Scientist: What sort of surface does this binder cover?

Colleague: A mostly helical one, with aromatic and aliphatic side chains bordered by charged residues. The target is a helix-turn-helix conjugative transposon-like domain-containing protein from Paenibacillaceae, possibly just one domain of it. Every structure and binding outcome we discuss is computed, not measured.

Scientist: Here is the target sequence: MNSVSNLLHLAQQGDKEAEAKLIIRYEPVINKYAKRNGTIDADCKQQLTIAFILAVRRFDLSRYK

And here is the starting minibinder, 87 residues long: MSIKRKIRRIYRRIKRKLKRFAKILDKLSIDVALAVEAAIYYLRRIGKQIEKGDERPLDTLEQLLKIVEDLQEIIEEETGFDFDDDD

Backbone model:
């Protein structure tokens, strides 16, 4: 089982499969907040996804030793 | 009140909430801390649209405010902090 901490570590080392797993794991949450009147707003979803990827890449794991 | 002024008001409200969450990131679970960081980056991207005078961000800011309000409830449950006293 890959924890969020383990996936973050791998993604930050350039592991694209780990990054994709994090995106898939959080996609239901991203979709929830990208909905407008019951329909996913594609631009909003894209922007939320980009923001999530930036957060994944920049997250300070040293705080969670 | 104009749409641009409303956009700036909502933007600043979100920014204040996120700054308070950022001060306690190390007290949050990693899932919640990651969500806070994502919201911060999302607000920065919206901020660039506001600088261009784009009025489309109002709907986006309202959605982000909902995200941040949901995060606030989760953070209050995890930490016992009370963020309801708006400053």
């Amino acid at each position: 089982m890959n924890s969020v901490s383990n996936l973050l570590h791998l993604a930050q080392q350039g592991d694209k499969e780990a990054e994709a797993k994090l995106i898939i794991r959080y996609e239901p949450v991203i979709n929830k907040y990208a909905k407008r009147n019951g329909t996913i707003d594609a631009d909003c979803k894209q922007q939320l996804t980009i923001a999530f990827i930036l957060a994944v890449r920049r997250f300070d794991l040293s705080r969670y030793k | 009140m104009s749409i641009k002024r409303k956009i700036r008001r909502i933007y600043r409200r979100i920014k204040r909430k996120l700054k308070r969450f950022a001060k306690i990131l190390d007290k949050l679970s990693i899932d919640v801390a990651l969500a806070v960081e994502a919201a911060i980056y999302y607000l920065r991207r919206i901020g660039k649209q506001i600088e261009k005078g784009d009025e489309r961000p109002l709907d986006t800011l309202e959605q982000l405010l909902k995200i941040v309000e949901d995060l606030q409830e989760i953070i209050e449950e995890e930490t016992g902090f009370d963020f309801d006293d708006d400053d």

Each candidate makes one or two swaps in the binder and is compared with the working design, the best so far. Can you help me understand how leucine in place of Tyr41 affects recognition of the target?

Colleague: Predicted recognition looks essentially the same. Tyr41, on the binder's second helix, lies against target Ala51, Leu54, Ala55 and Arg58. Leucine keeps all but Ala51, so the ring seems dispensable. With no gain, tyrosine stays.

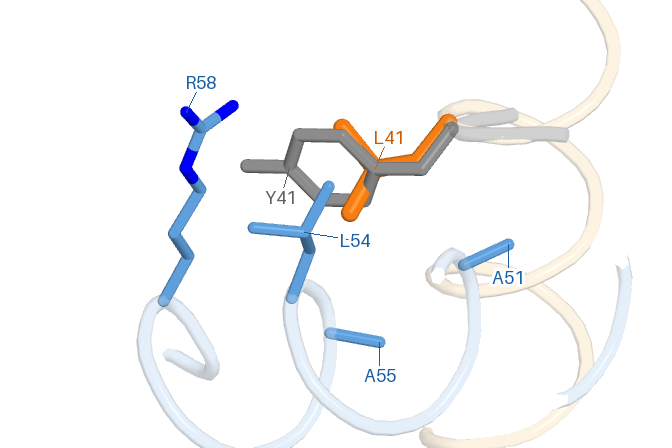
Leucine (orange) in place of binder Tyr41 (gray), with target Ala51, Leu54, Ala55 and Arg58 in blue. The close-ups each come from a single predicted structure, whose polar contacts are dashed; the text goes by what most predictions agree on, which may be fewer bonds.

Scientist: Might a candidate with phenylalanine in place of Leu34 and tryptophan in place of Tyr42 bind more poorly?

Colleague: Yes, far poorer binding is expected. On the second helix, Leu34 nestles among target Leu8, Tyr26, Phe52, Ala55, Val56 and Phe59, while Tyr42 meets target Gln47 and Leu48. The candidate has no reliable bound arrangement. Larger rings may crowd the interface, but I can't separate their effects, and both are dropped.

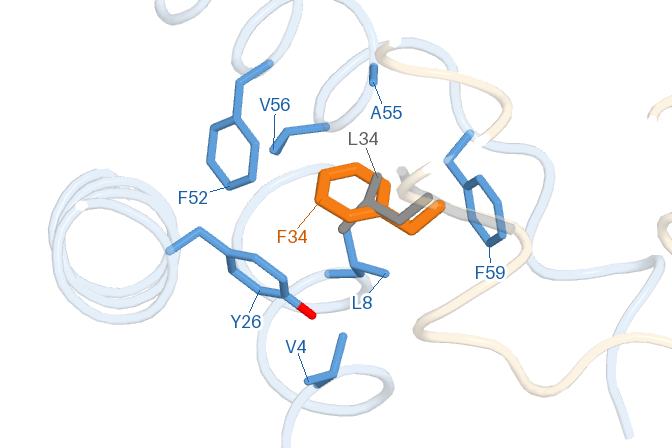
Phenylalanine in place of binder Leu34, among target Leu8, Tyr26, Phe52 and Phe59.

Scientist: What's valine in place of Leu25 likely to do to binding?

Colleague: Likely nothing, going by the prediction. This first-helix residue loses its contact with target Arg63 when shortened, but keeps its hydrogen bond to target Tyr64, which comes from the binder's backbone. Leucine remains.

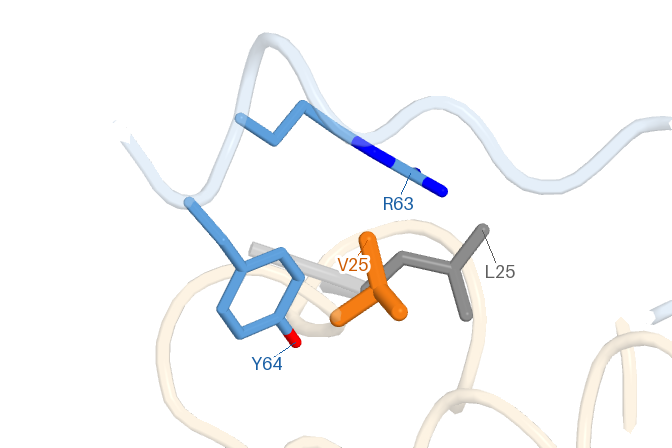
Valine in place of binder Leu25, beside target Arg63 and Tyr64.

Scientist: Any binding benefit from asparagine in place of Gln63?

Colleague: Yes, a predicted benefit. From the third helix, glutamine donates a hydrogen bond to the backbone of target Lys35, in a loop. Asparagine, one carbon shorter, bonds instead to the backbone of target Tyr33, in a helix. The shorter amide may fit more comfortably in this setting, and it enters the working design.

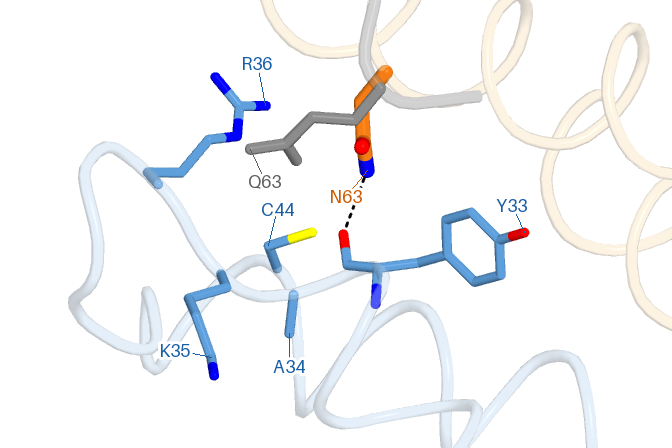
Asparagine in place of binder Gln63, near target Tyr33, Lys35 and Arg36.

Scientist: I wonder how aspartate in place of that Asn63 affects recognition.

Colleague: Recognition is predicted to suffer. Aspartate forms a salt bridge with target Arg36, but cannot donate the hydrogen bond to the target's Tyr33 backbone. Perhaps the bridge fails to repay the cost of stripping water from a charged group. We keep asparagine.

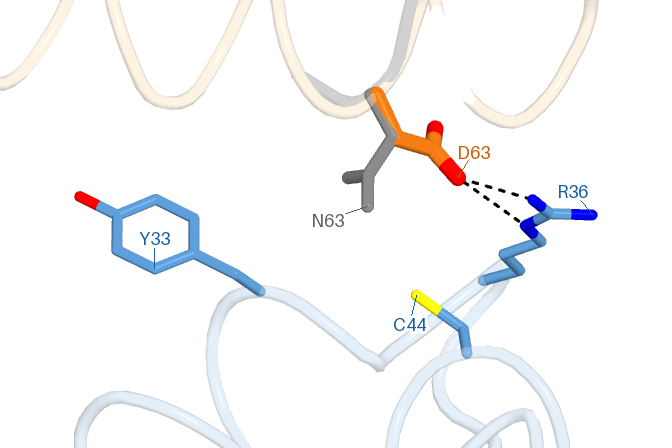
Aspartate in place of binder Asn63, with target Tyr33, Arg36 and Cys44.

Scientist: Would you expect poorer binding with glutamate in place of Asp31 and arginine in place of Tyr41?

Colleague: No, the modelled binding is similar. On the second helix, Asp31 hydrogen-bonds to target Tyr26. Glutamate keeps a link there through its backbone, touches target Val4 and pairs with target Arg25. Arg41 retains tyrosine's packing partners but brings positive charge close to target Arg58. A gain and a penalty could be cancelling, or both swaps could be neutral. Neither is kept.

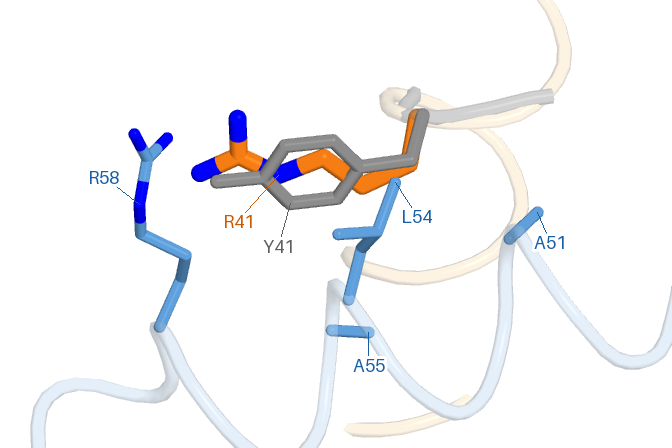
Arginine in place of binder Tyr41, facing target Ala51, Leu54, Ala55 and Arg58.

Scientist: What are valine in place of Leu34 and glycine in place of Glu37 likely to do?

Colleague: Diminish binding severely, the prediction says. In the working design, Leu34 fills the hydrophobic pocket, and Glu37 rests on target Phe59 while forming a salt bridge with target Arg63. With both swaps, the binder can't be placed with any certainty. Valine may underfill the pocket and glycine may loosen the second helix, though either could be responsible. Both are set aside.

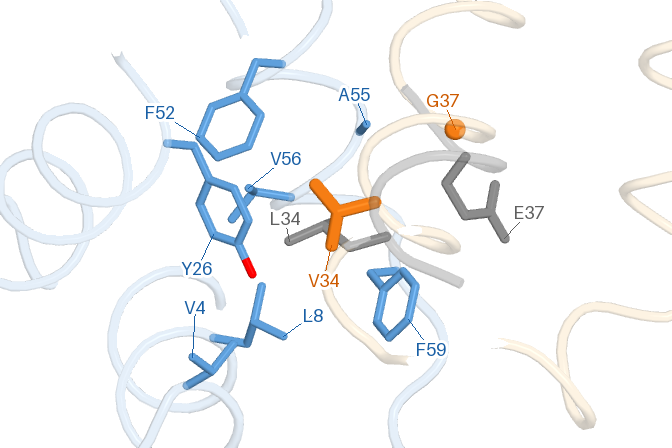
Valine and glycine in place of binder Leu34 and Glu37, with target Leu8, Tyr26, Phe52 and Phe59.

Scientist: Any benefit from glutamate in place of Asp59?

Colleague: No benefit and no harm are predicted. Asp59, on the third helix, uses its backbone to hydrogen-bond with target Arg36, whereas the longer glutamate makes a salt bridge to it. Water competes for surface charges, which may explain the even trade. Aspartate stays.

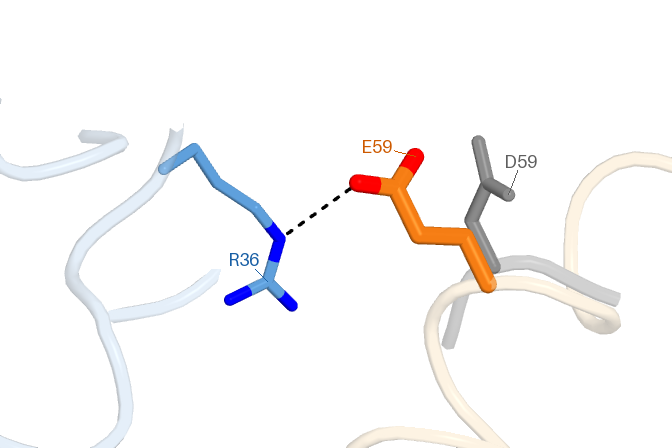
Glutamate in place of binder Asp59, beside target Arg36.

Scientist: How is recognition affected by asparagine in place of Asp26, together with isoleucine in place of Leu28?

Colleague: It looks essentially unchanged in the model. Position 26, on the first helix, only grazes the target around Arg63 with either side chain. Position 28, in the following loop, keeps its main-chain hydrogen bond to target Tyr64. Little changes at either site, and neither swap is adopted.

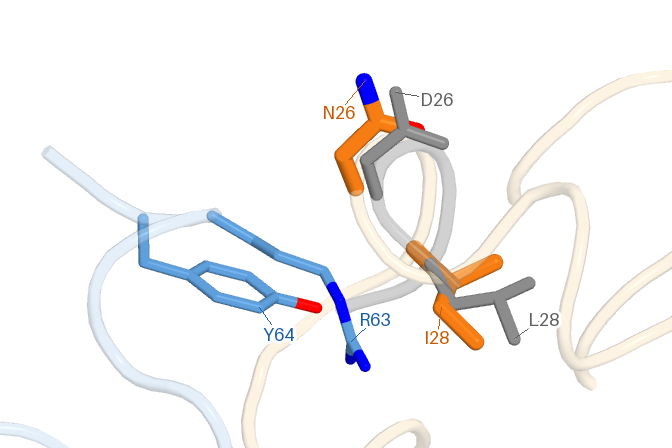
Isoleucine and asparagine in place of binder Leu28 and Asp26, near target Arg63 and Tyr64.

Scientist: Might methionine in place of Ile67 weaken binding?

Colleague: No, it's expected to bind better. Isoleucine on the third helix leans against target Tyr33, and methionine reaches target Phe52 as well. Its long, flexible side chain plausibly adapts well to these aromatic rings. The gain comes even though binder Ile30 loses touch with target Leu8 and binder Asn63 loses its bond to the target backbone. Methionine joins the working design.

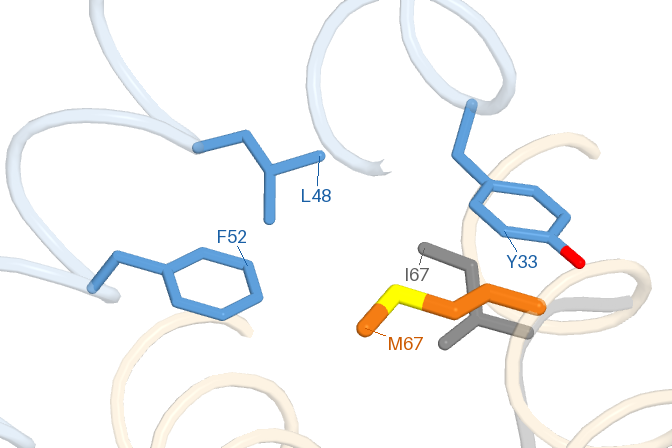
Methionine in place of binder Ile67, with target Tyr33, Leu48 and Phe52.

Scientist: What's the likely effect of asparagine in place of Tyr42 and valine in place of Asp70?

Colleague: A large drop in predicted binding. Tyr42 covers target Gln47 and Leu48, and Asp70, on the third helix, touches and hydrogen-bonds to target Tyr33. Asparagine offers little hydrophobic surface, and valine's side chain can't hydrogen-bond. Either might matter, but no trustworthy complex emerges to show new contacts. The pair is rejected.

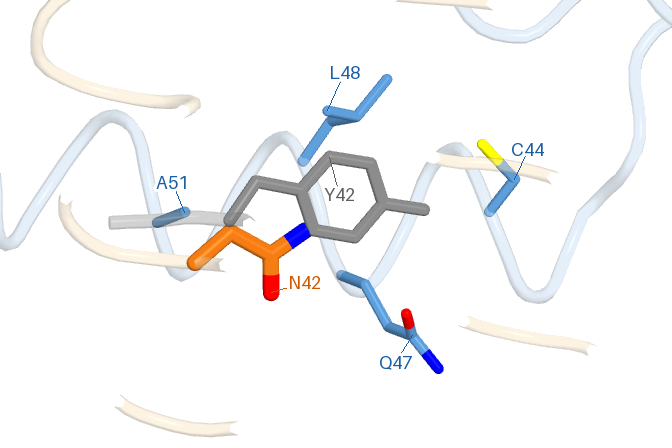
Asparagine in place of binder Tyr42, near target Cys44, Gln47, Leu48 and Ala51.

Scientist: Any gain from methionine in place of Arg44 and glycine in place of Asn63?

Colleague: Neither gain nor harm is computed. Binder position 44, on the second helix, has no consistent target contact either way. Since Met67 arrived, Asn63 only brushes target Tyr33 through Arg36, which may be why glycine, just skimming Tyr33, costs so little. Binder Met67 also slips off target Phe52, so that contact may not fully explain methionine's advantage. The working design stands.

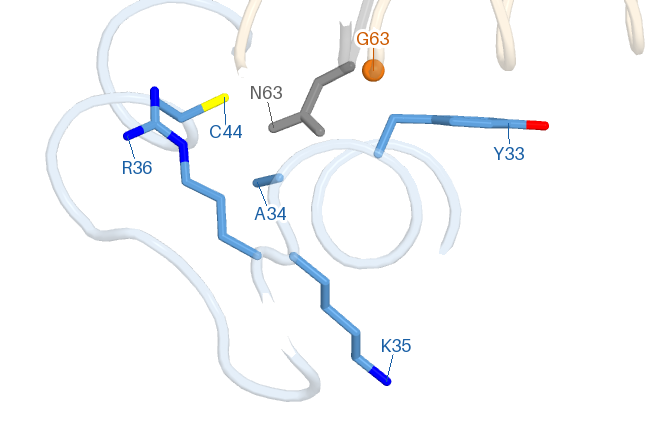
Glycine in place of binder Asn63, alongside target Tyr33, Ala34, Lys35 and Arg36.

Scientist: Help me understand what leucine in place of Tyr42 does for recognition.

Colleague: Predicted recognition improves. Leucine meets the same target residues, Gln47 and Leu48, and a wholly nonpolar side chain may suit that patch better. Elsewhere, binder Ala35 now touches target Phe52 and binder Asn63 regains its bond to the target's Tyr33 backbone, while binder Arg45 loses a hydrogen bond to target Gln47. Leu42 is carried forward.

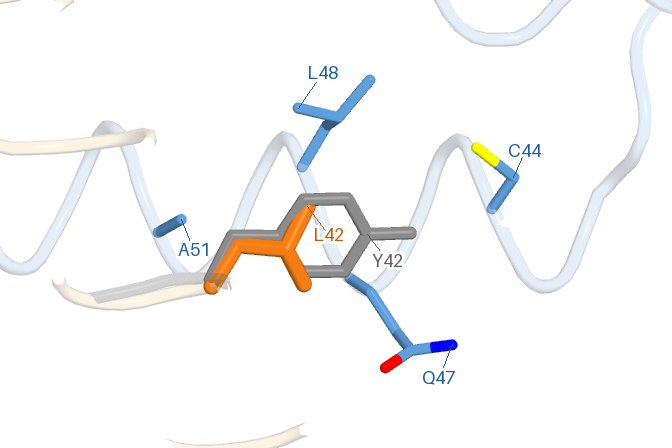
Leucine in place of binder Tyr42, facing target Cys44, Gln47, Leu48 and Ala51.

Scientist: Might leucine in place of Ala35, with serine in place of Asp84, bind more poorly?

Colleague: No, better binding is expected. On the second helix, Ala35 touches target Phe52, whereas leucine extends to target Tyr26 and Val29. Binder Ile30 and Leu34 also pick up target Leu8 and Phe52, respectively. Position 84, in the binder's tail, makes no lasting contact before or after. Fuller hydrophobic packing is a plausible explanation, but neither swap appears alone, so the credit belongs to the pair. Both are kept.

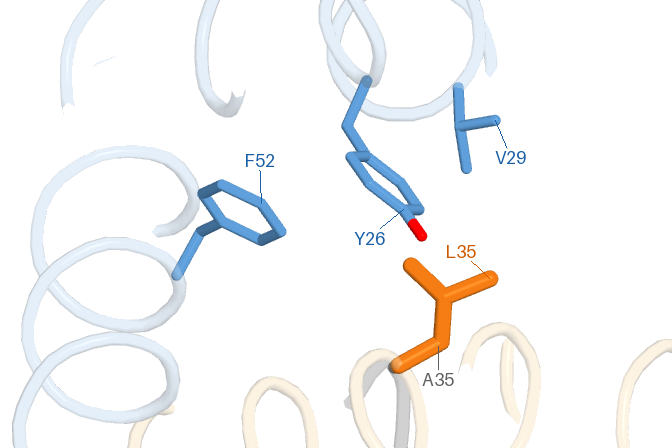
Leucine in place of binder Ala35, with target Tyr26, Val29 and Phe52.

Scientist: What's tryptophan in place of Leu28 likely to do to binding?

Colleague: Likely diminish it, according to the model. The loop's backbone hydrogen bond to target Tyr64 disappears, leaving only a glancing contact, and binder Asp70 loses its salt bridge with target Lys32. Since isoleucine preserves the hydrogen bond, I suspect the bulky ring shifts the loop. Leucine stays.

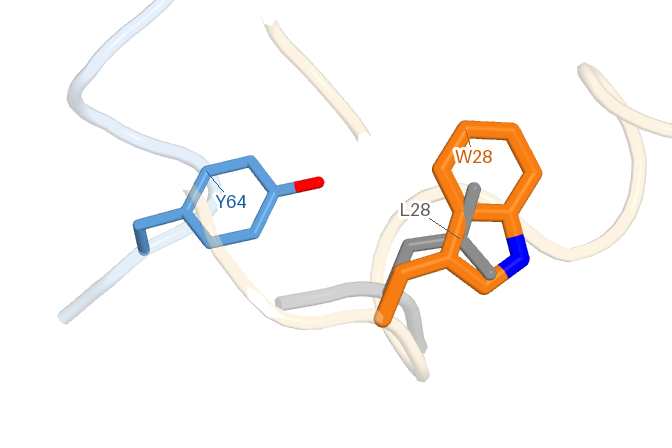
Tryptophan in place of binder Leu28, beside target Tyr64.

Scientist: Any binding benefit from isoleucine in place of Arg45 and arginine in place of Lys66?

Colleague: None predicted, and no harm. On the second helix, position 45 trades target Ile50 for Ala51. On the third, Arg66 keeps lysine's contact with target Tyr33 and adds hydrogen bonds to the target backbone at Lys32 and Lys35. However, binder Gln49 and Asn63 lose their bonds to target Gln47 and Lys35, possibly offsetting that. Neither swap is retained.

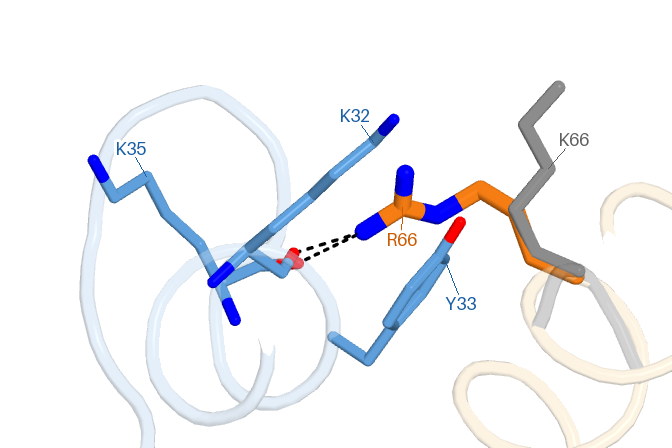
Arginine in place of binder Lys66, near target Lys32, Tyr33 and Lys35.

Scientist: I wonder how phenylalanine in place of Leu42 affects recognition.

Colleague: Computed recognition is about the same. Phenylalanine keeps target Gln47 and Leu48 and adds Ala51. A ring apparently fits, which suggests that tyrosine's drawback here is its hydroxyl more than its ring. We stay with leucine.

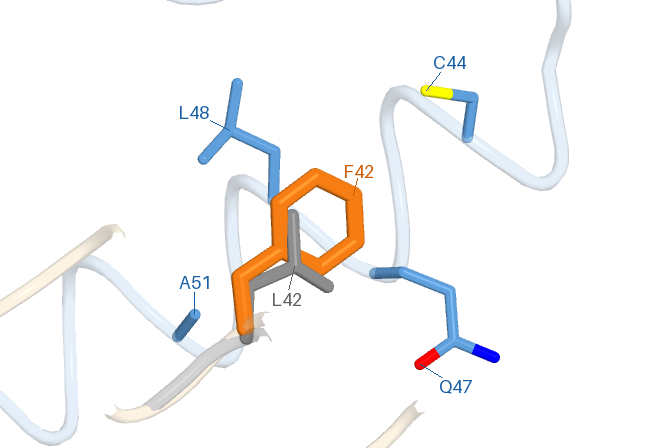
Phenylalanine in place of binder Leu42, with target Cys44, Gln47, Leu48 and Ala51.

Scientist: Which candidate ranks best overall?

Colleague: The one carrying Leu35, Leu42, Asn63, Met67 and Ser84. Its predicted binding is far better than the starting design's, and its interface is modelled with confidence.

Its sequence is: MSIKRKIRRIYRRIKRKLKRFAKILDKLSIDVALLVEAAIYLLRRIGKQIEKGDERPLDTLENLLKMVEDLQEIIEEETGFDFSDDD

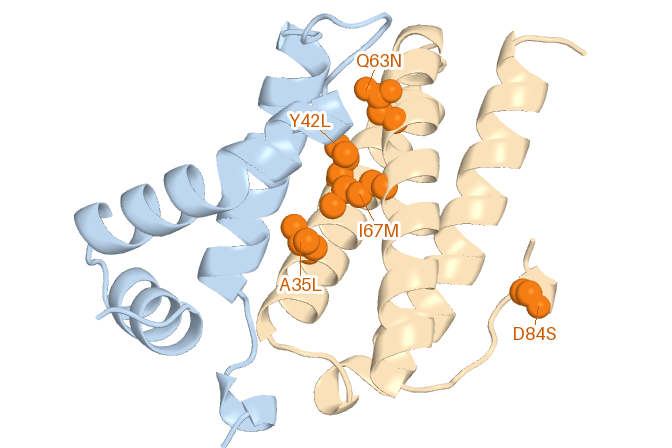
The whole final complex, with the target pale blue, the binder pale orange and side chains that differ from the start as orange spheres.

Scientist: So what does this target want from a binder?

Colleague: The predictions favor a hydrophobic face on the binder's second helix. Ile30 and Leu34 occupy the patch around target Leu8 and Phe59, Leu35 reaches target Tyr26 and Val29, and leucine or phenylalanine at 42 covers target Gln47 and Leu48. Binder position 41 is more tolerant, accepting tyrosine or leucine.

On the third helix, they favor flexible methionine at 67 against target Tyr33, with Asp70 bonding to that tyrosine and to target Lys32. At binder position 63, short, neutral asparagine is preferred to glutamine or aspartate, although glycine is tolerated in one paired swap.

They argue against tryptophan in the loop at 28, and most strongly against the paired swaps that resize Leu34 or put tryptophan or asparagine at 42, where individual blame is unresolved. Nor should you count on extra salt bridges or hydrogen bonds at the rim, since several candidates add them with no predicted gain in binding.